The target is the MGS-like domain of the carbamoyl phosphate synthase large chain from Fusobacterium nucleatum subsp. nucleatum.

Target sequence: IKIKDYGRVLFTIDDKNKEAALNLAKGFSDVGFSILTTEGTGIYFEEYGLKVKKVGKIDNSDYSVLDAIQNGDVDIVINTTTKGKSSEKDGFRIRRKATEYGVICFTSLDTANALLRVIESMSFRVQTL

Starting minibinder sequence: DEEELIRKIIALLNKLIDLEQRINEGDDEDEYDEYDLKELQETLNKMLDRLARIRERERERER

Here is the predicted structure of the unmutated complex.
Amino acid sequence: IKIKDYGRVLFTIDDKNKEAALNLAKGFSDVGFSILTTEGTGIYFEEYGLKVKKVGKIDNSDYSVLDAIQNGDVDIVINTTTKGKSSEKDGFRIRRKATEYGVICFTSLDTANALLRVIESMSFRVQTL
Amino acid sequence: DEEELIRKIIALLNKLIDLEQRINEGDDEDEYDEYDLKELQETLNKMLDRLARIRERERERER
């Protein structure tokens, strides 16, 4: 993967993971990323003061998460799913599109947080005084 | 040392991304993929902890 300390990261998060995802999103924002979200995730993030850009639902919008991936508007996708029916179907389409267009797609907040820790380490390679 | 550890962490991240996608996309029949995932995550956490210790050791030497 290519490591960048700027760009656009898209969060599509199930309800039980939204709190942990918010902390991660704040971390990505702090290092310089713009935060994109699906509507439900974005409403949650905005309630806690995080600035986001919301994208539309896959099947009923002029500009969806799939369009964002396809158009190159997203550098990283973070999609959490649990094994389940409808959430898994949307997740599959998102992950497939990301792979097709060469966009990094995390399905685990822990793995995405590990990338953030690496980015933070690289941002402070020179010891702060 | 720190740069090599970072490279190793990035390589492990790539493996985790690939494995996690297989688990989410497969008709999951393979309990070993779930076990492998847990092992790789534990290894990653250990490497990140090592990175943190290296940075702390560097700070102490500069004092």

All structures and outcomes here are computed predictions, and none rests on a measured affinity.

## Candidate 1: N14G

The prediction is that N14G leaves binding unchanged relative to the starting design, the first reference. In the binder's first helix, N14 lies against target I1 and hydrogen-bonds to its backbone. Glycine gives up both interactions, which suggests they are dispensable. The reference stands.

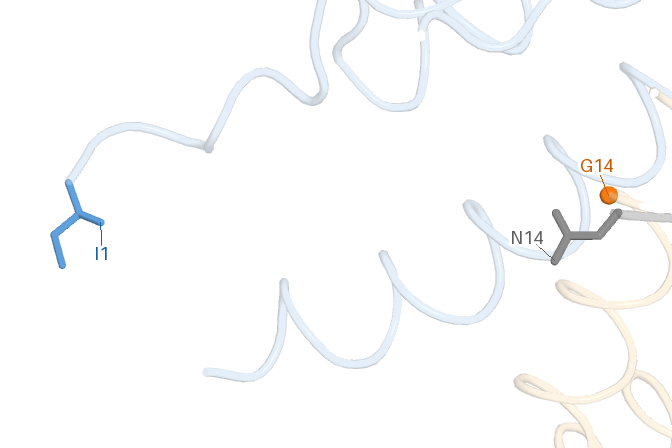
N14G near target I1, with the old side chain in gray, the new one in orange and target residues in blue. Each close-up shows one of several predicted models, with close polar atoms joined by dashes; only those that persist from model to model count as bonds in the text.

## Candidate 2: I17L+E34Y

In this model, I17L+E34Y appears to leave the binder worse at binding, and it is not kept. In the first helix, L17 retains isoleucine's contacts with target I1 and F106 and adds I104, while the binder repositions. Position 34, in the second helix, stays off the interface. The contacts do not explain the loss.

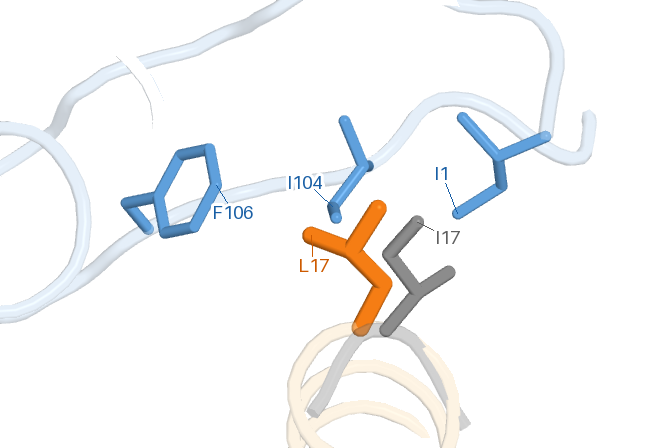
I17L with target I1, I104 and F106, the old binder overlaid on the new pose.

## Candidate 3: E34R+L48I

If E34R+L48I is applied, binding is predicted to stay flat. Binder position 34 remains out of contact. In the second helix, I48 still meets target A114 and R117, trading leucine's backbone hydrogen bond to R117 for contact with V118. Binder Q21 also loses its hydrogen bond to target T99. The reference is unchanged.

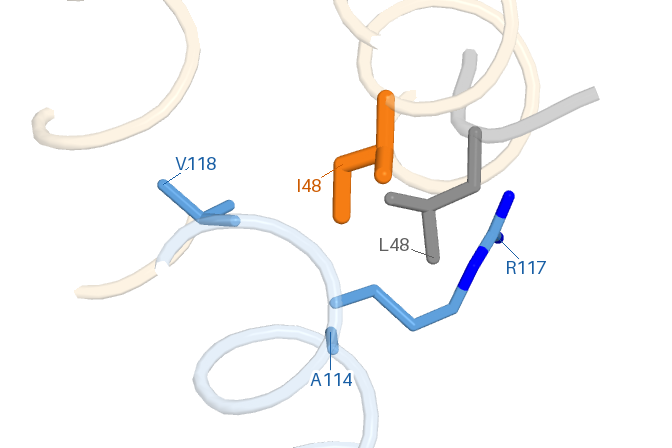
L48I with target A114, R117 and V118.

## Candidate 4: N24T+L48Y

Introduced into the reference, N24T+L48Y produces a large predicted loss in binding and is discarded. No reliable bound arrangement emerges. Threonine may fail to replace binder N24's hydrogen bond to target T107, or tyrosine may be too bulky beside target A114 and R117. The two effects cannot be separated.

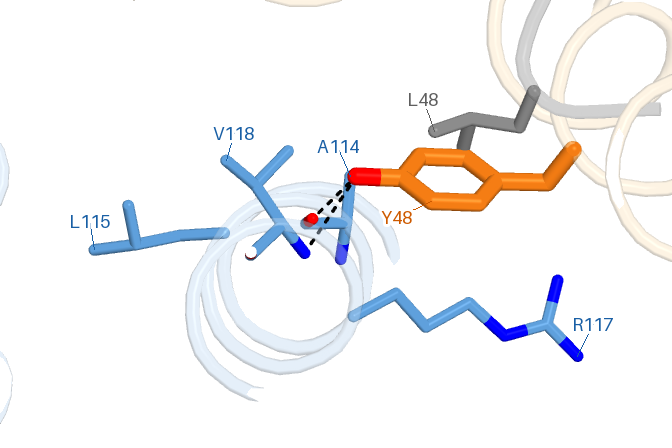
L48Y with target A114, L115, R117 and V118.

## Candidate 5: Q21I+R55S

The Q21I+R55S variant is expected to bind about as well as the reference, which stays. Binder I21 cannot form glutamine's hydrogen bond to target T99 and only grazes R95, C105 and T107. The short S55 gives up arginine's contact with target F124. Neither original interaction seems essential.

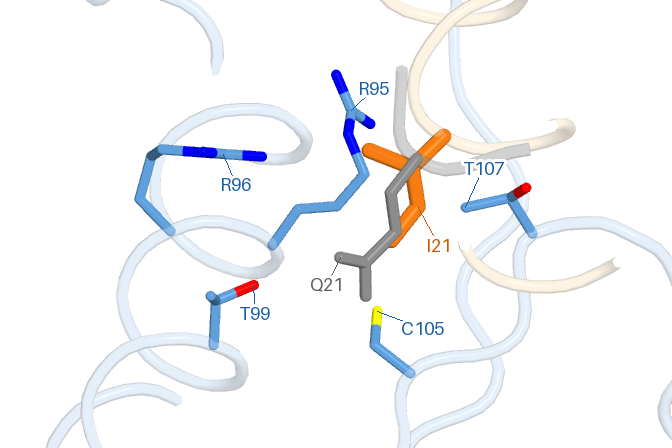
Q21I with target R95, R96, T99, C105 and T107.

## Candidate 6: E20Q+D36E

If tested, E20Q+D36E is predicted to come out far ahead, and it becomes the reference. In the first helix, E20 hydrogen-bonds to target T111, whereas Q20 lies along target I104, C105 and F106. The binder settles differently: I6 reaches target M122, and I9 and L13 reach V118, while I17 leaves I1 and F106.

A neutral amide plausibly suits this largely nonpolar strand better than a carboxylate, which is costly to bury. Binder position 36 makes no lasting contact before or after, but its share of the gain is not isolated.

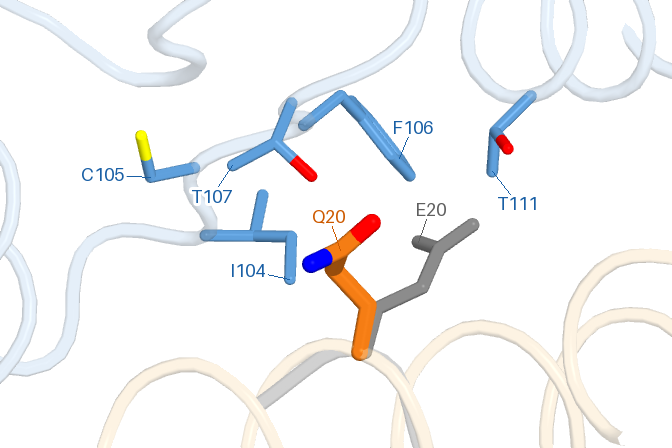
E20Q with target I104, C105, F106, T107 and T111, the old binder overlaid on the new pose.

## Candidate 7: I9V+I10L

The expectation is that I9V+I10L leaves binding unchanged. In the first helix, the smaller V9 still reaches target V118, and position 10 switches from target I1 to M122. Both remain hydrophobic, which may be enough here. Neither substitution is kept.

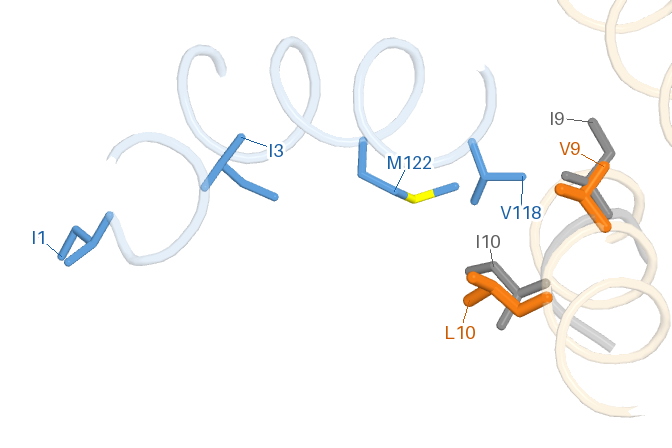
I9V and I10L with target I1, I3, V118 and M122.

## Candidate 8: Q41V

In this model, Q41V appears to improve binding, and it joins the reference. In the second helix, Q41 touches target D110 and hydrogen-bonds to the side chain and backbone of T111. Valine rests against both residues without those bonds. A compact nonpolar group may cover this spot at less cost than a flexible amide that must shed water.

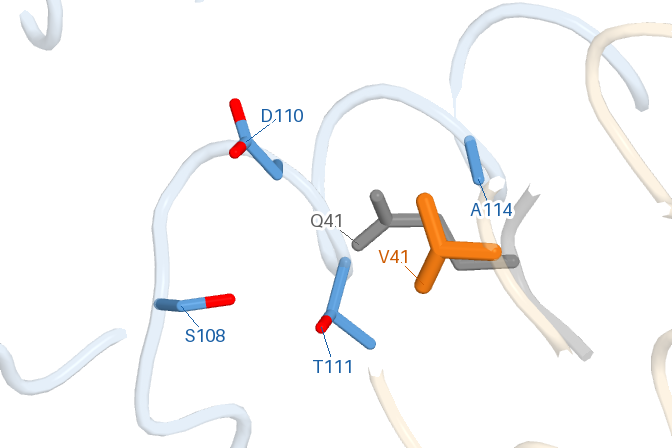
Q41V with target S108, D110, T111 and A114.

## Candidate 9: E29V+D33L

With E29V+D33L applied, binding is predicted to go up, and both substitutions are carried forward. Neither binder position 29, in the loop, nor 33, in the second helix, holds a persistent target contact before or after. Contacts therefore do not explain the gain, although reduced charge repulsion within this acidic stretch is one possibility.

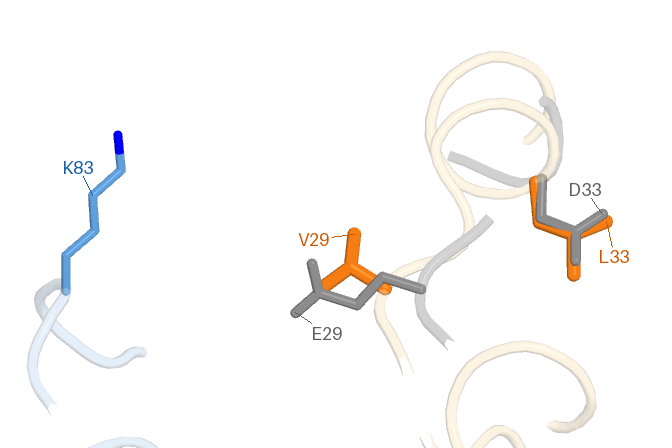
E29V and D33L with target K83.

## Candidate 10: L16A

Introduced into the reference, L16A produces no net change in predicted binding and is not retained. Alanine loses leucine's contact from the first helix to target T111. Meanwhile, binder E2 gains a salt bridge to target R125, and binder L44 moves from target V118 to A114. The leucine appears dispensable.

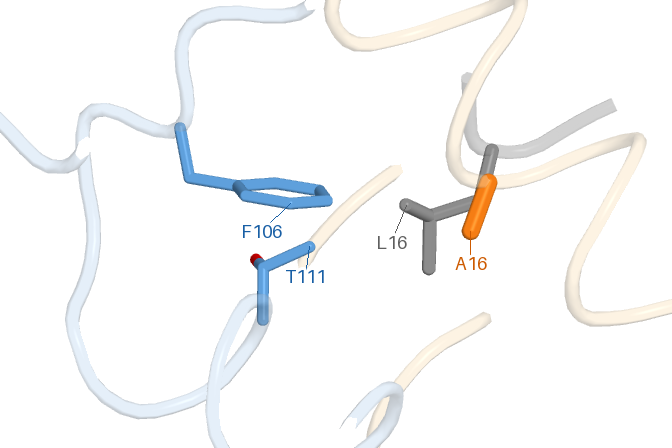
L16A with target F106 and T111.

## Candidate 11: L13E

The L13E variant is expected to bind far less tightly than the reference and is dropped. Like leucine, E13 sits against target L115 and V118, but it brings a charge to this hydrophobic patch, a likely cause of the loss. Binder Q20 also loses a hydrogen bond to the backbone of target T107.

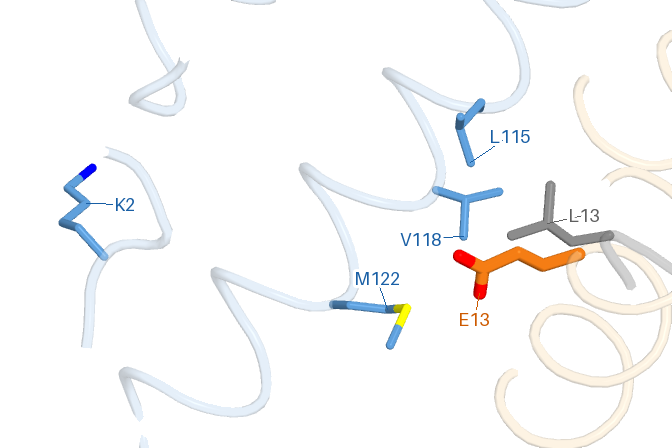
L13E with target K2, L115, V118 and M122.

## Candidate 12: I6V+N24A

If tested, I6V+N24A is predicted to fall behind the reference, which stays. Binder V6 no longer reaches target M122. A24 only brushes target R95 and lacks asparagine's hydrogen bond to the C105 backbone, and binder Q20 also loses contact with C105. A looser hold on this target strand may be responsible, though neither substitution is isolated.

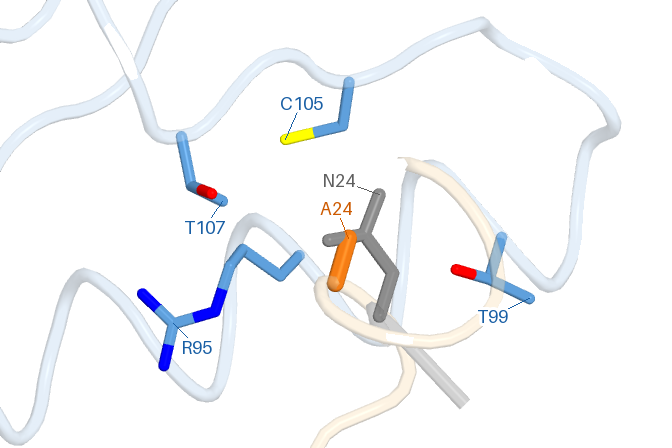
N24A with target R95, T99, C105 and T107.

## Candidate 13: L37I+N45Q

The prediction is that L37I+N45Q weakens binding, so it is set aside. In the second helix, position 37 skims target T111 with either side chain, and Q45 preserves asparagine's hydrogen bond to target R117. These similar contacts leave the decline unexplained.

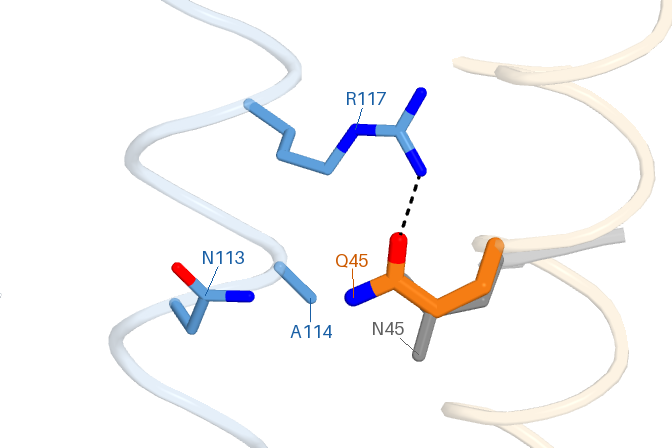
N45Q with target N113, A114 and R117.

## Candidate 14: L13Q+L44Q

In this model, L13Q+L44Q appears to leave the binder far worse at binding, with no dependable placement on the target. It is not kept. Binder L13 and L44 converge on target V118 from separate helices, and L13 also covers L115. As with L13E, polar groups probably suit this patch poorly, but each glutamine's share is unknown.

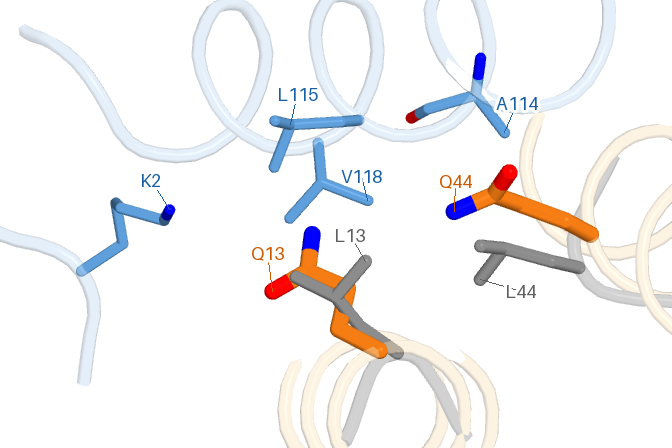
L13Q and L44Q with target K2, A114, L115 and V118, the variant overlaid on the earlier design's pose.

## Candidate 15: L16A+R50E

If L16A+R50E is applied, binding is expected to stay flat. Binder position 16 again loses contact with target T111, and the charge reversal at position 50 in the second helix lies off the interface. The result matches L16A alone, suggesting that R50E matters little. The reference stands.

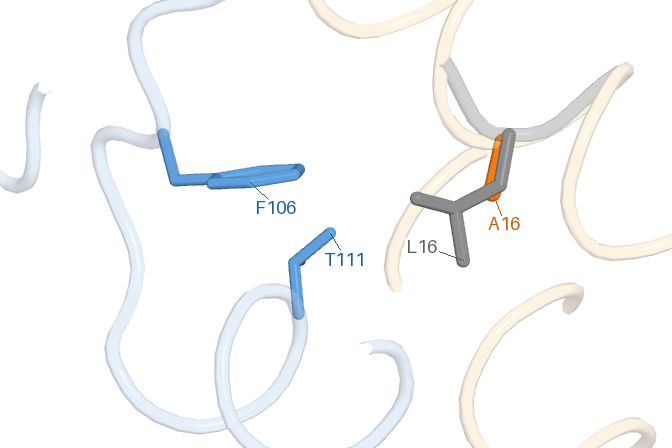
L16A with target F106 and T111.

## Candidate 16: I6T

Introduced into the reference, I6T produces no net change in predicted binding and is not adopted. Binder I6 rests on target M122, while the smaller, polar threonine only grazes M122 and R125. This tolerance hints that N24A mattered more than I6V in candidate 12.

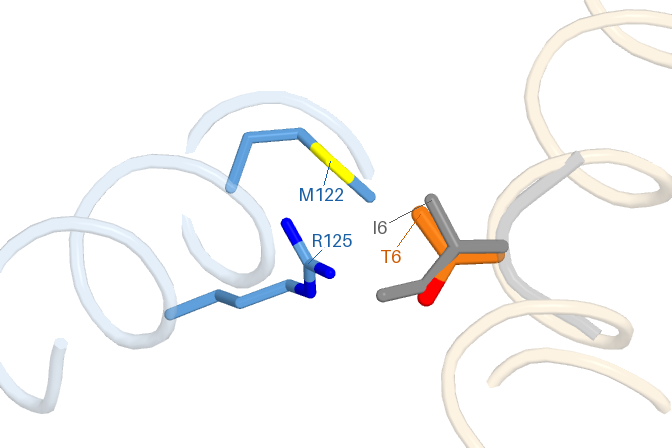
I6T with target M122 and R125.

## Candidate 17: I10V

The I10V variant is expected to bind as well as the reference, which remains in place. Though smaller, binder V10 keeps the contact with target I1. Together with candidate 7, this suggests that position 10 accepts various aliphatic side chains.

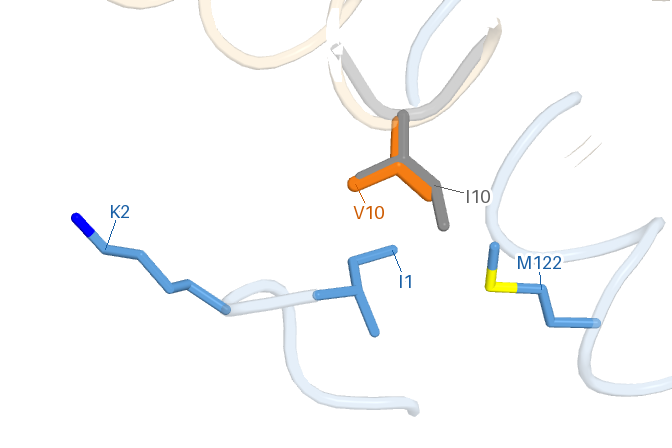
I10V with target I1, K2 and M122.

## Candidate 18: L48I+D49E

If tested, L48I+D49E is predicted to come out behind the reference, and it is not kept. Binder I48 maintains contact with target R117 and V118. The longer E49 keeps aspartate's charge but loses its salt bridge to R117, touching it only lightly. This is the likelier cause, although L48I was tolerated only in a different pair and an earlier pose.

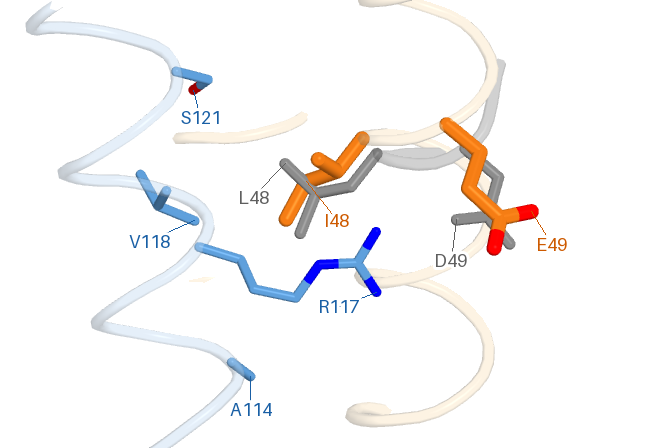
L48I and D49E with target A114, R117, V118 and S121.

## Candidate 19: L5T

The expectation is that L5T leaves binding unchanged. Neither leucine nor threonine engages the target from this site near the start of the first helix, consistent with the flat result. The reference stands.

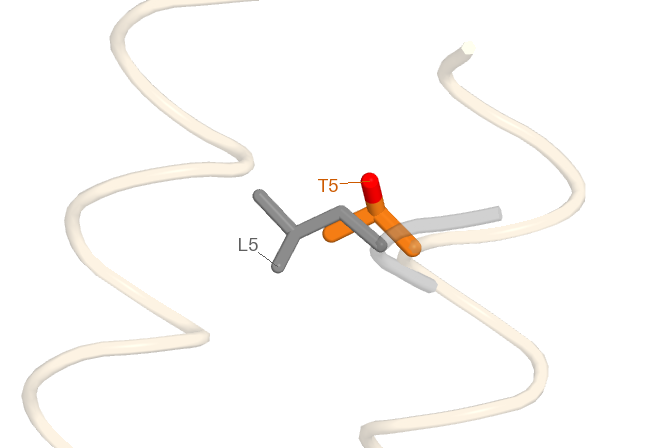
L5T, with no target residue close enough to be drawn.

## What the predictions favor

The best design carries E20Q+E29V+D33L+D36E+Q41V. It has a confidently modelled interface and is predicted to bind far better than the starting design.

Final sequence: DEEELIRKIIALLNKLIDLQQRINEGDDVDEYLEYELKELVETLNKMLDRLARIRERERERER

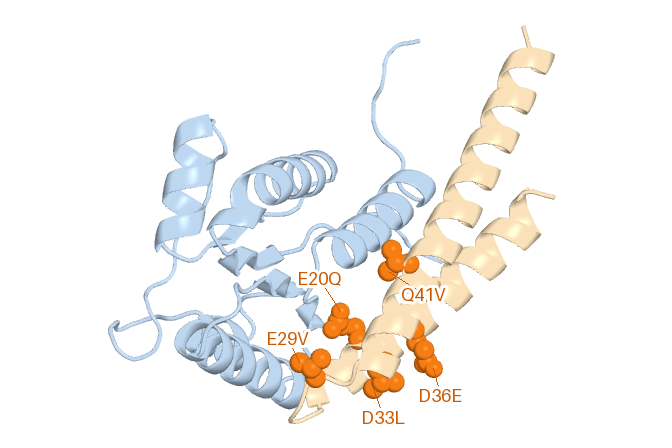
The final complex, with the target in pale blue, the binder in pale orange and side chains that differ from the start as orange spheres.

The predictions favor hydrophobic cover over target L115 and V118, centered on binder L13 and supported by I9, L44 and L48. A compact nonpolar valine at binder position 41 suits target D110 and T111.

Along target residues 104 to 107, neutral amides appear preferred, on evidence from paired substitutions. Binder Q20 lies against C105 and F106 and hydrogen-bonds to T107, while N24 hydrogen-bonds to the C105 backbone. Target R117 is met by a hydrogen bond from binder N45 and a salt bridge from D49, and candidates that lengthen either side chain fare worse.

Binder positions 5, 6, 10, 16 and 50 tolerate some change. The pair V29 and L33 is favored without any direct contact. The clearest thing to avoid is a charge at binder position 13. Glutamine at both 13 and 44, and N24T combined with L48Y, are also strongly disfavored.